# Side-chain replacements in a nanobody directed at HPr

The target was HPr, the phosphocarrier protein of the phosphotransferase system, from Bacillota.

Target sequence: MIQFTYTIQDPQGIHARPAGMLVKEAAKFQSKCSVAGNGKTGDLKRIFSLMGMGIKAGMELTVSVEGPDEKEAAAALEAFLKANL

Starting nanobody, numbered sequentially along the chain: QVQLQESGGGLVQAGGSLRLTCALSERIAGFYDLGWFRQPPGKEREFVASLFVSDGSTHYTDSVKGRFTISRDNAENTLYLQMNSLKTEDTAVYYCAAYRLSRGPGRPNELYWGQGTQVTVSS

Here is the predicted structure of the unmutated complex.
Amino acid sequence: MIQFTYTIQDPQGIHARPAGMLVKEAAKFQSKCSVAGNGKTGDLKRIFSLMGMGIKAGMELTVSVEGPDEKEAAAALEAFLKANL
Amino acid sequence: QVQLQESGGGLVQAGGSLRLTCALSERIAGFYDLGWFRQPPGKEREFVASLFVSDGSTHYTDSVKGRFTISRDNAENTLYLQMNSLKTEDTAVYYCAAYRLSRGPGRPNELYWGQGTQVTVSS
Repeated sequence: MIQFTYTIQDPQGIHARPAGMLVKEAAKFQSKCSVAGNGKTGDLKRIFSLMGMGIKAGMELTVSVEGPDEKEAAAALEAFLKANL
Repeated sequence: QVQLQESGGGLVQAGGSLRLTCALSERIAGFYDLGWFRQPPGKEREFVASLFVSDGSTHYTDSVKGRFTISRDNAENTLYLQMNSLKTEDTAVYYCAAYRLSRGPGRPNELYWGQGTQVTVSS
């Protein structure tokens, strides 16, 4: 299992467009991709779960990735967050 | 065009039950994620429940867990929300939602919303 943290920079937080892109990225991998933030937990492969967390700018996320491709998945998700959120 | 139509809302006393129905104009199997959201008076739309199409697994916001059940009928292209033990805090306009993963680069997000159905829980 690989965990990393990231603080959201986008002033609108994780709104529908970047949420959909993030889900599409996570869906490429077999590993389980979970996220904790705003006192809630969610699944990075479920757009409605992710949107339901209400993540805003300045909030810290903890991303947990566990599975056969966890190294690739964690690297891709972290790069996506840094580039888009 | 994908269309979602909610029904089953109404006025109910606290402790009561309602079942919301969402009719989809296309087959459920073509979607990735299905869900219910609600907008309480004067508040932002908030997540209630979701159902992952591939395996049927569900996820709920904490405040409805154990009281609400999301389910589907693939043959009828219908998503349901069974709401039991209703509280005044559950008063909101309820929206169903459907998400289809975009295919190929440059395609827009395929997030669809219904028009909403009012649920009012009186004390």

No binder described here was made or assayed, and all structures and binding effects were computed.

## R103L

R103L was predicted to be a likely improvement. Neither arginine nor leucine at this CDR3 position held a steady contact with the target, so the contacts did not explain the gain. The variant became the baseline, the best design so far and the parent of the next variant.

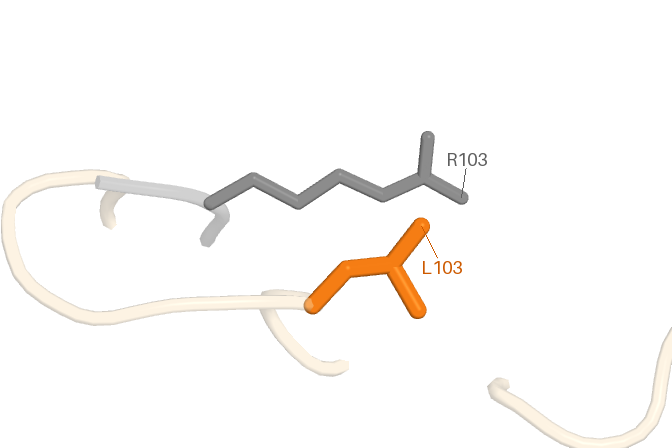
R103L, with the old binder overlaid on the new pose, the old side chain gray and the new one orange; target residues, blue in the close-ups, are too distant to appear. Here and below, any dashes link polar atoms that lie close in one sampled model; only those that persist from model to model count as bonds in the text.

## Y99F/R100K/N109S

With Y99F/R100K/N109S, predicted affinity rose, and all three CDR3 replacements were carried forward. F99 kept the tyrosine's contacts with target I47 and F48 and added one with target G20, suggesting that this largely nonpolar site had no need of a hydroxyl. S109 grazed target K24, whereas asparagine had made no steady contact, and position 100 stayed unengaged. The gain could not be assigned to any one replacement.

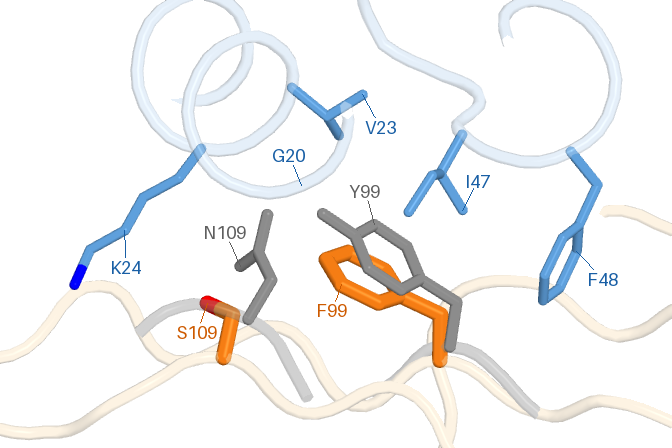
Y99F and N109S near target G20, V23, K24, I47 and F48, with the old binder overlaid on the new pose.

## S50F

Per the model, S50F severely impaired recognition of the target, and the baseline stood. The small CDR2 serine had rested against target F48, but with phenylalanine no reliable pose emerged. A second ring probably crowded the space that the target's own ring occupied.

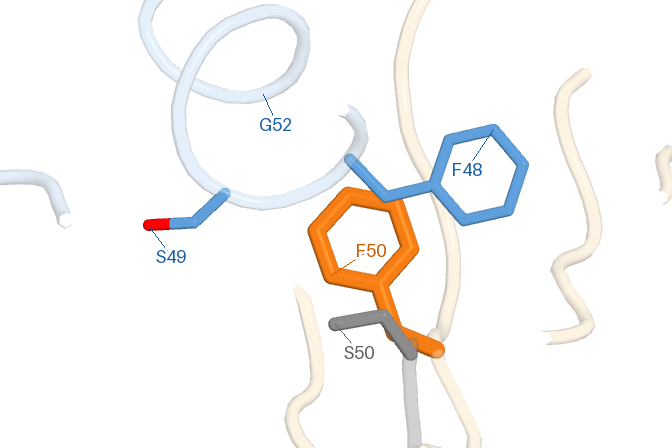
S50F beside target F48, S49 and G52.

## L34P

L34P was predicted to be a major setback and was discarded. Both residues only brushed target F48, but the neighboring CDR1 residues suffered: binder D33 lost its hydrogen bonds to the backbone of target I47 and F48, and binder Y32 left target V23. Proline restricts the backbone and lacks an amide hydrogen, so it may have distorted the segment that presented them.

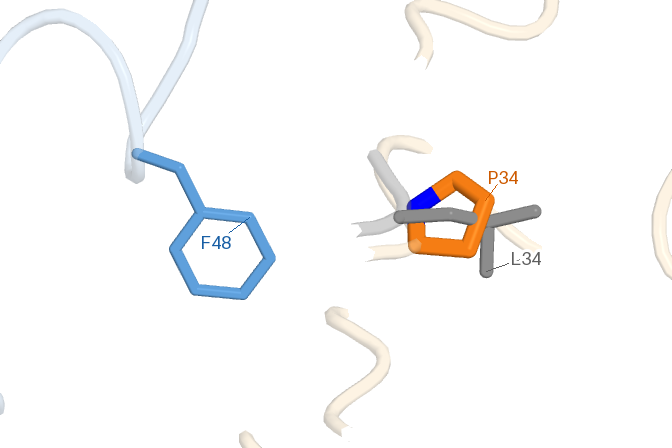
L34P near target F48.

## G30S/D33E/S50F

When the binder carried G30S/D33E/S50F, its computed affinity fell sharply, and the baseline was retained. Position 30 made no steady contact in either form. E33 preserved the hydrogen bonds to the backbone of target I47 and F48, while its side-chain contact moved from I47 to R46. F50 lay against target F48 and S49, but binder F47, H59 and Y32 lost contact with target F48, S49 and K45, respectively. Because S50F had been damaging alone, it was the likeliest cause, and D33E could not be judged separately.

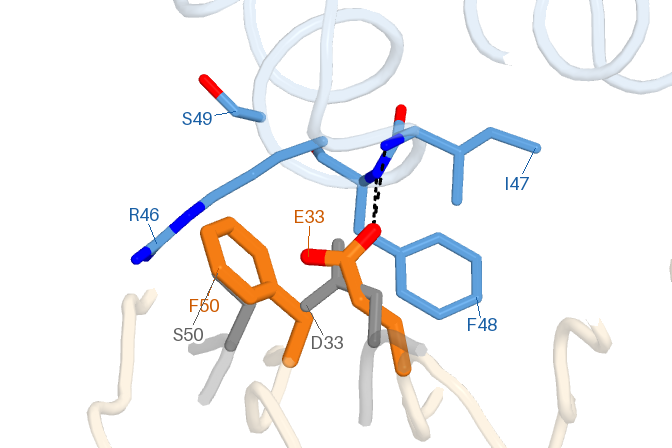
D33E and S50F with target R46, I47, F48 and S49.

## Y32S/G104K/L111P

According to the model, Y32S/G104K/L111P probably enhanced recognition, and this variant became the baseline. In CDR3, L111 had touched only target F48, whereas P111 also reached A16 and I47. K104 lost the glycine's faint contact with target K24, and S32 gave up the tyrosine's contacts with target V23 and K45, including a hydrogen bond to the K45 backbone.

Elsewhere, binder F99 and L101 settled against target V23, and L101 also met A27. Binder D33 and S102 each lost a backbone hydrogen bond, and binder H59 left target S49. Broader nonpolar contact by CDR3 plausibly outweighed these losses, although no replacement was isolated.

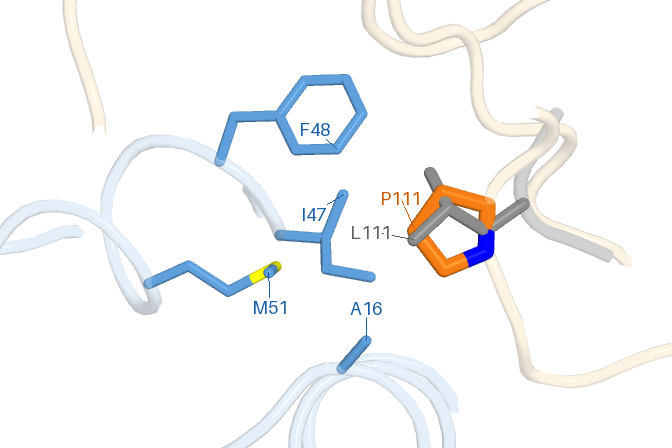
L111P among target A16, I47, F48 and M51.

## L34M/F52Y/F99L

L34M/F52Y/F99L was modelled as a large setback and was not retained. M34 remained marginal to target F48, and Y52 lay against target R46 as phenylalanine had. The clearest change was at position 99, where the ring had spanned target G20, V23, I47 and F48 but leucine reached only I47. Binder L101 also left target V23 and A27, and binder L103 left K24. Losing the ring may have loosened CDR3, though the other replacements could have contributed.

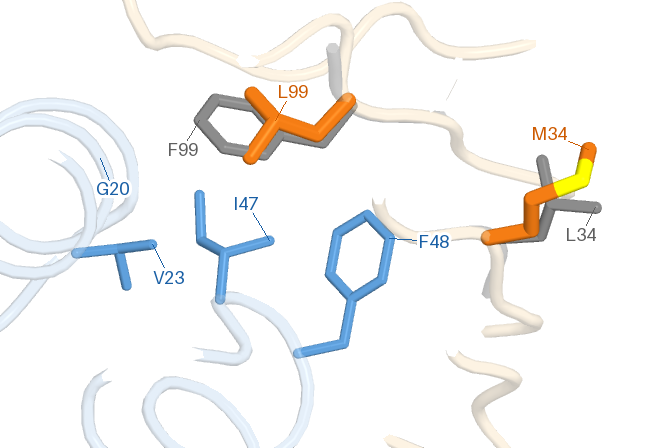
F99L and L34M with target G20, V23, I47 and F48.

## I28V/F52Y

With I28V/F52Y, expected affinity held roughly steady, and the baseline was unchanged. Position 28 had no stable contact before or after, and either aromatic ring at position 52 rested against target R46. The added hydroxyl appeared to be tolerated, making F52Y an unlikely cause of the preceding decline.

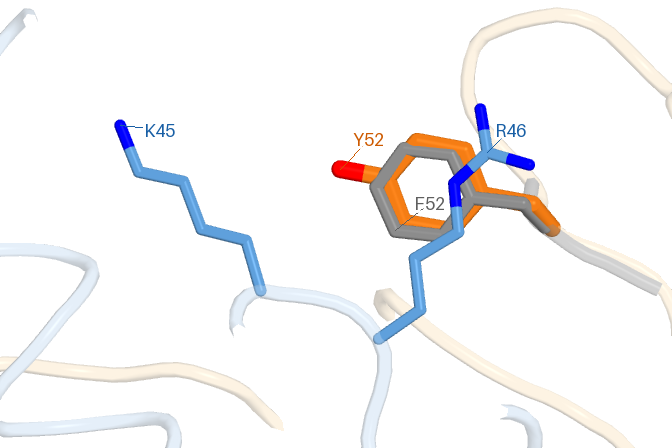
F52Y beside target K45 and R46.

## S102Y/S109R/P111F

Per the model, S102Y/S109R/P111F greatly weakened recognition, and it was set aside. Y102, like serine, only skimmed target K24. S109 had contacted target M21 and hydrogen-bonded to K24, but arginine held neither, perhaps because a long cation was ill suited to a site near target R17 and K24. F111 added target G20 and M51 to the proline's contacts, binder H59 regained target S49, and binder E110 formed a salt bridge with K24.

However, binder F99 and L101 both left target V23, and binder E44 lost its salt bridge to target K56. The bulkier residues may together have displaced CDR3, showing that extra contacts at one position need not improve the whole interface.

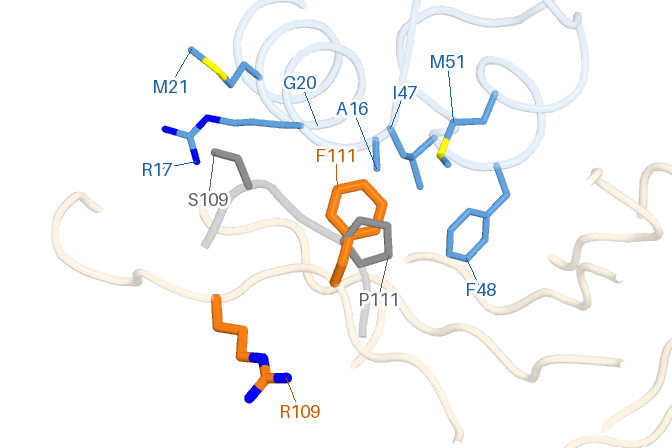
P111F and S109R with target A16, R17, G20, M21, I47, F48 and M51.

## L34S/S102D/L103I

L34S/S102D/L103I was predicted to make little difference and was not adopted. I103 covered target K24, A27 and K28 just as leucine had, and S34 stayed at the fringe of target F48. Binder D102 and P108 gained backbone hydrogen bonds with target K24, while the salt bridge from binder E44 to target K56 disappeared. A large side chain thus seemed unnecessary at position 34, at least in this combination.

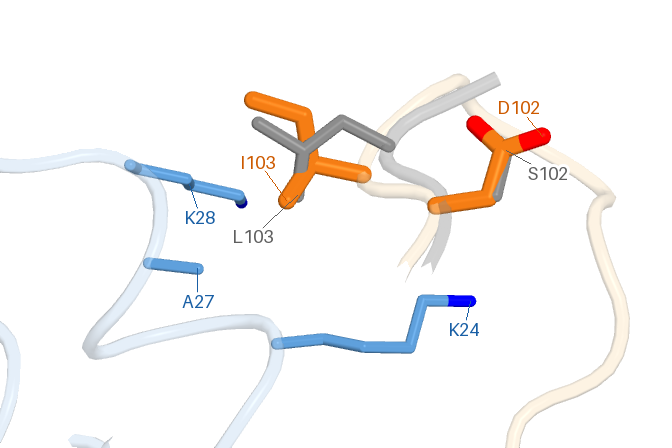
L103I and S102D near target K24, A27 and K28.

## R107Q/S109A

When the binder carried R107Q/S109A, predicted affinity stayed about the same, and the baseline stood. Q107 kept the arginine's hydrogen bond to target K24, as would be expected of a bond made through the backbone. A109 lost the serine's hydrogen bond to K24 but touched target G20 as well as M21, suggesting that the hydroxyl was dispensable.

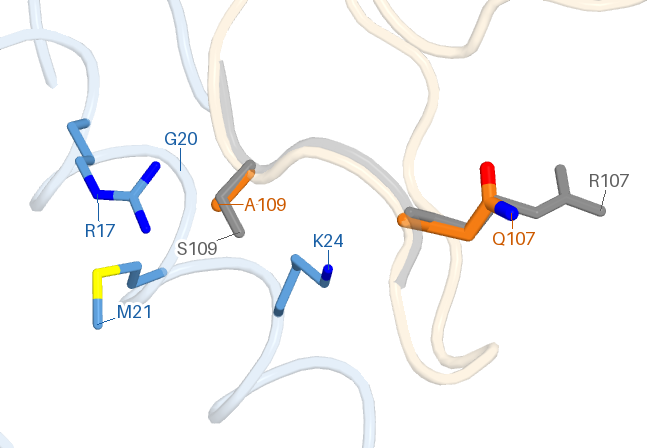
S109A and R107Q with target R17, G20, M21 and K24.

## F52H/F99I

In the model, F52H/F99I strongly impaired recognition, and it was rejected. H52 stayed against target R46 and added a hydrogen bond to the backbone of target K45, but I99 retained only target I47 and F48, losing G20 and V23. The pose shifted: binder S57 and H59 gained contacts with target R46, and binder F47 with S49, while binder D33, F37 and E44 lost interactions with target I47, M51 and K56, respectively. Although neither aliphatic replacement of F99 was examined alone, both accompanied large declines, suggesting that the ring's reach mattered beyond hydrophobicity.

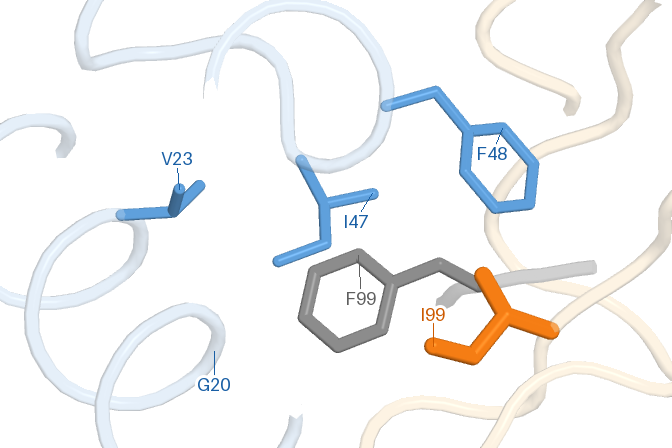
F99I with target G20, V23, I47 and F48.

## L34W

L34W was predicted to be a setback and was dropped. Tryptophan made no more contact with target F48 than leucine had, and binder F99 and L101 both lost target V23. Position 34 therefore seemed to act indirectly, with bulk here disturbing the placement of CDR3.

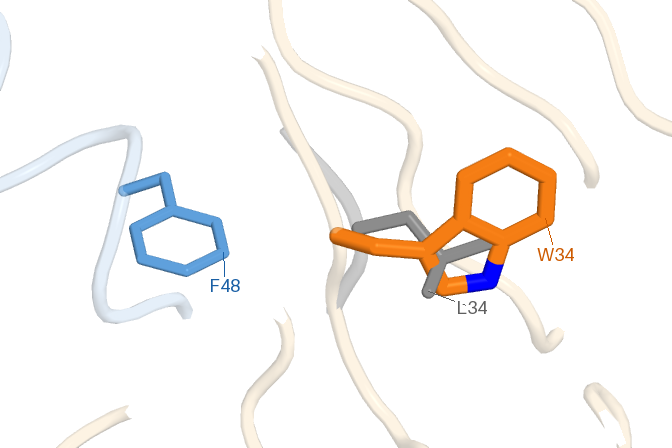
L34W near target F48.

## S109V

With S109V, computed affinity was essentially unchanged, so serine was kept. Valine retained target M21 and reached R17 but could not hydrogen-bond to target K24, and binder R107 also lost its backbone bond to that lysine. Added nonpolar contact may have offset the polar losses.

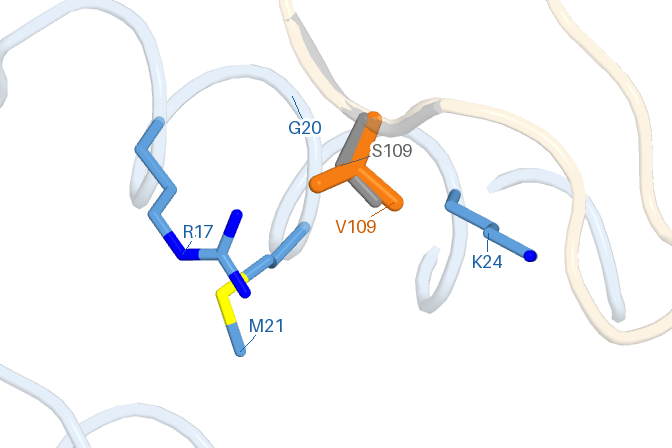
S109V among target R17, G20, M21 and K24.

## S50P/S57N

Per the model, S50P/S57N probably enhanced recognition, and both CDR2 replacements entered the baseline. Their own contacts diminished: P50 only grazed target F48, against which serine had rested, and N57 lost the serine's hydrogen bond to target R46, remaining at its edge. However, binder D33 regained its hydrogen bond to the backbone of target F48 and contacted R46, while binder F52 reached F48. The pair may have helped by seating neighboring residues more closely, but their separate contributions were unresolved.

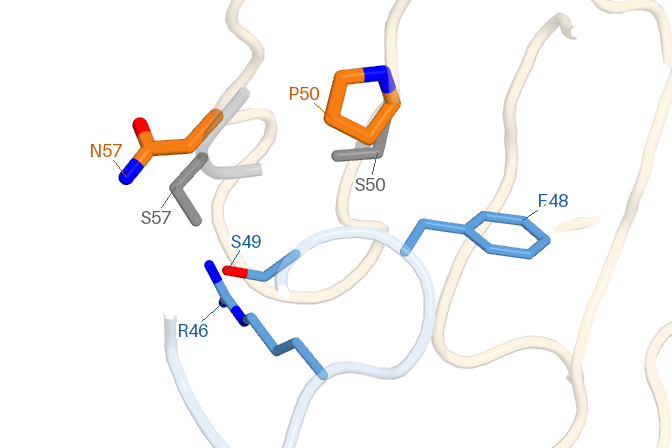
S50P and S57N with target R46, F48 and S49.

## G35F/D55E

G35F/D55E was predicted to be a severe setback, and the baseline was retained. Binder G35 had lain at the margin of target F48, and binder D55 had formed a salt bridge with target R46. The variant yielded no trustworthy pose. Since glutamate preserved the charge, crowding of F48 by the new ring seemed the more plausible cause, though this was not isolated.

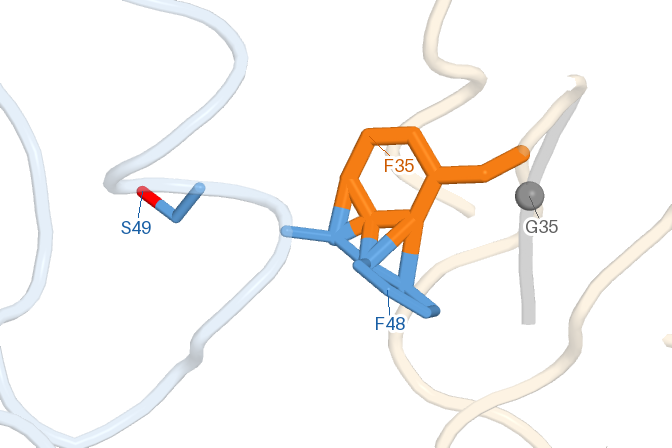
G35F near target F48 and S49.

## The final design

The best design overall was the S50P/S57N variant, which carried Y32S/S50P/S57N/Y99F/R100K/R103L/G104K/N109S/L111P relative to the start. It was predicted to bind far better than the starting nanobody, and its interface was modelled with confidence.

Final sequence: QVQLQESGGGLVQAGGSLRLTCALSERIAGFSDLGWFRQPPGKEREFVAPLFVSDGNTHYTDSVKGRFTISRDNAENTLYLQMNSLKTEDTAVYYCAAFKLSLKPGRPSEPYWGQGTQVTVSS

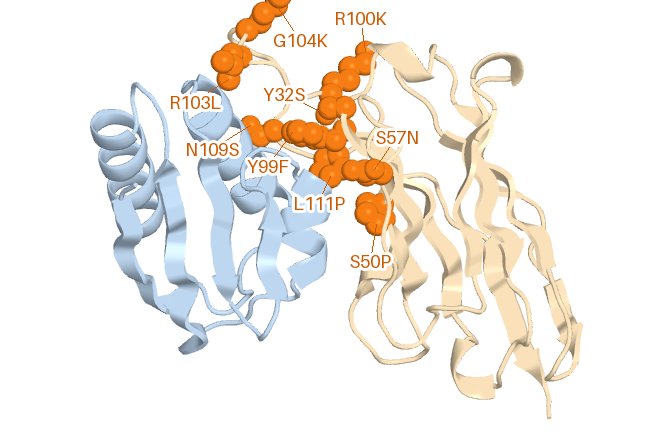
The final complex, with the target pale blue, the binder pale orange and side chains that differ from the start shown as orange spheres.

## What the predictions favor against HPr

The predictions favored a roomy, largely nonpolar pocket for target F48, formed by binder F37, F47, F52, A97 and P111, with compact residues at positions 35 and 50. Binder D33 anchored the backbone of target I47 and F48, and binder F37 and W113 covered target M51. Target R46 was best matched by an aromatic ring at binder position 52, a hydrogen bond from S54 and the negative charge of D55.

Along the target helix bearing G20, V23, K24 and A27, the favored arrangement was phenylalanine at binder position 99, leucine at 101 and leucine or isoleucine at 103. Serine, alanine or valine suited binder position 109 beside target M21, and binder E110 paired with target R17.

The predictions argued against phenylalanine at binder position 50 and against proline or tryptophan at 34. Less certainly, because these changes came only in combination, they also disfavored a ring at 35, an aliphatic residue at 99, and added bulk at 109 and 111 on the scale of arginine and phenylalanine.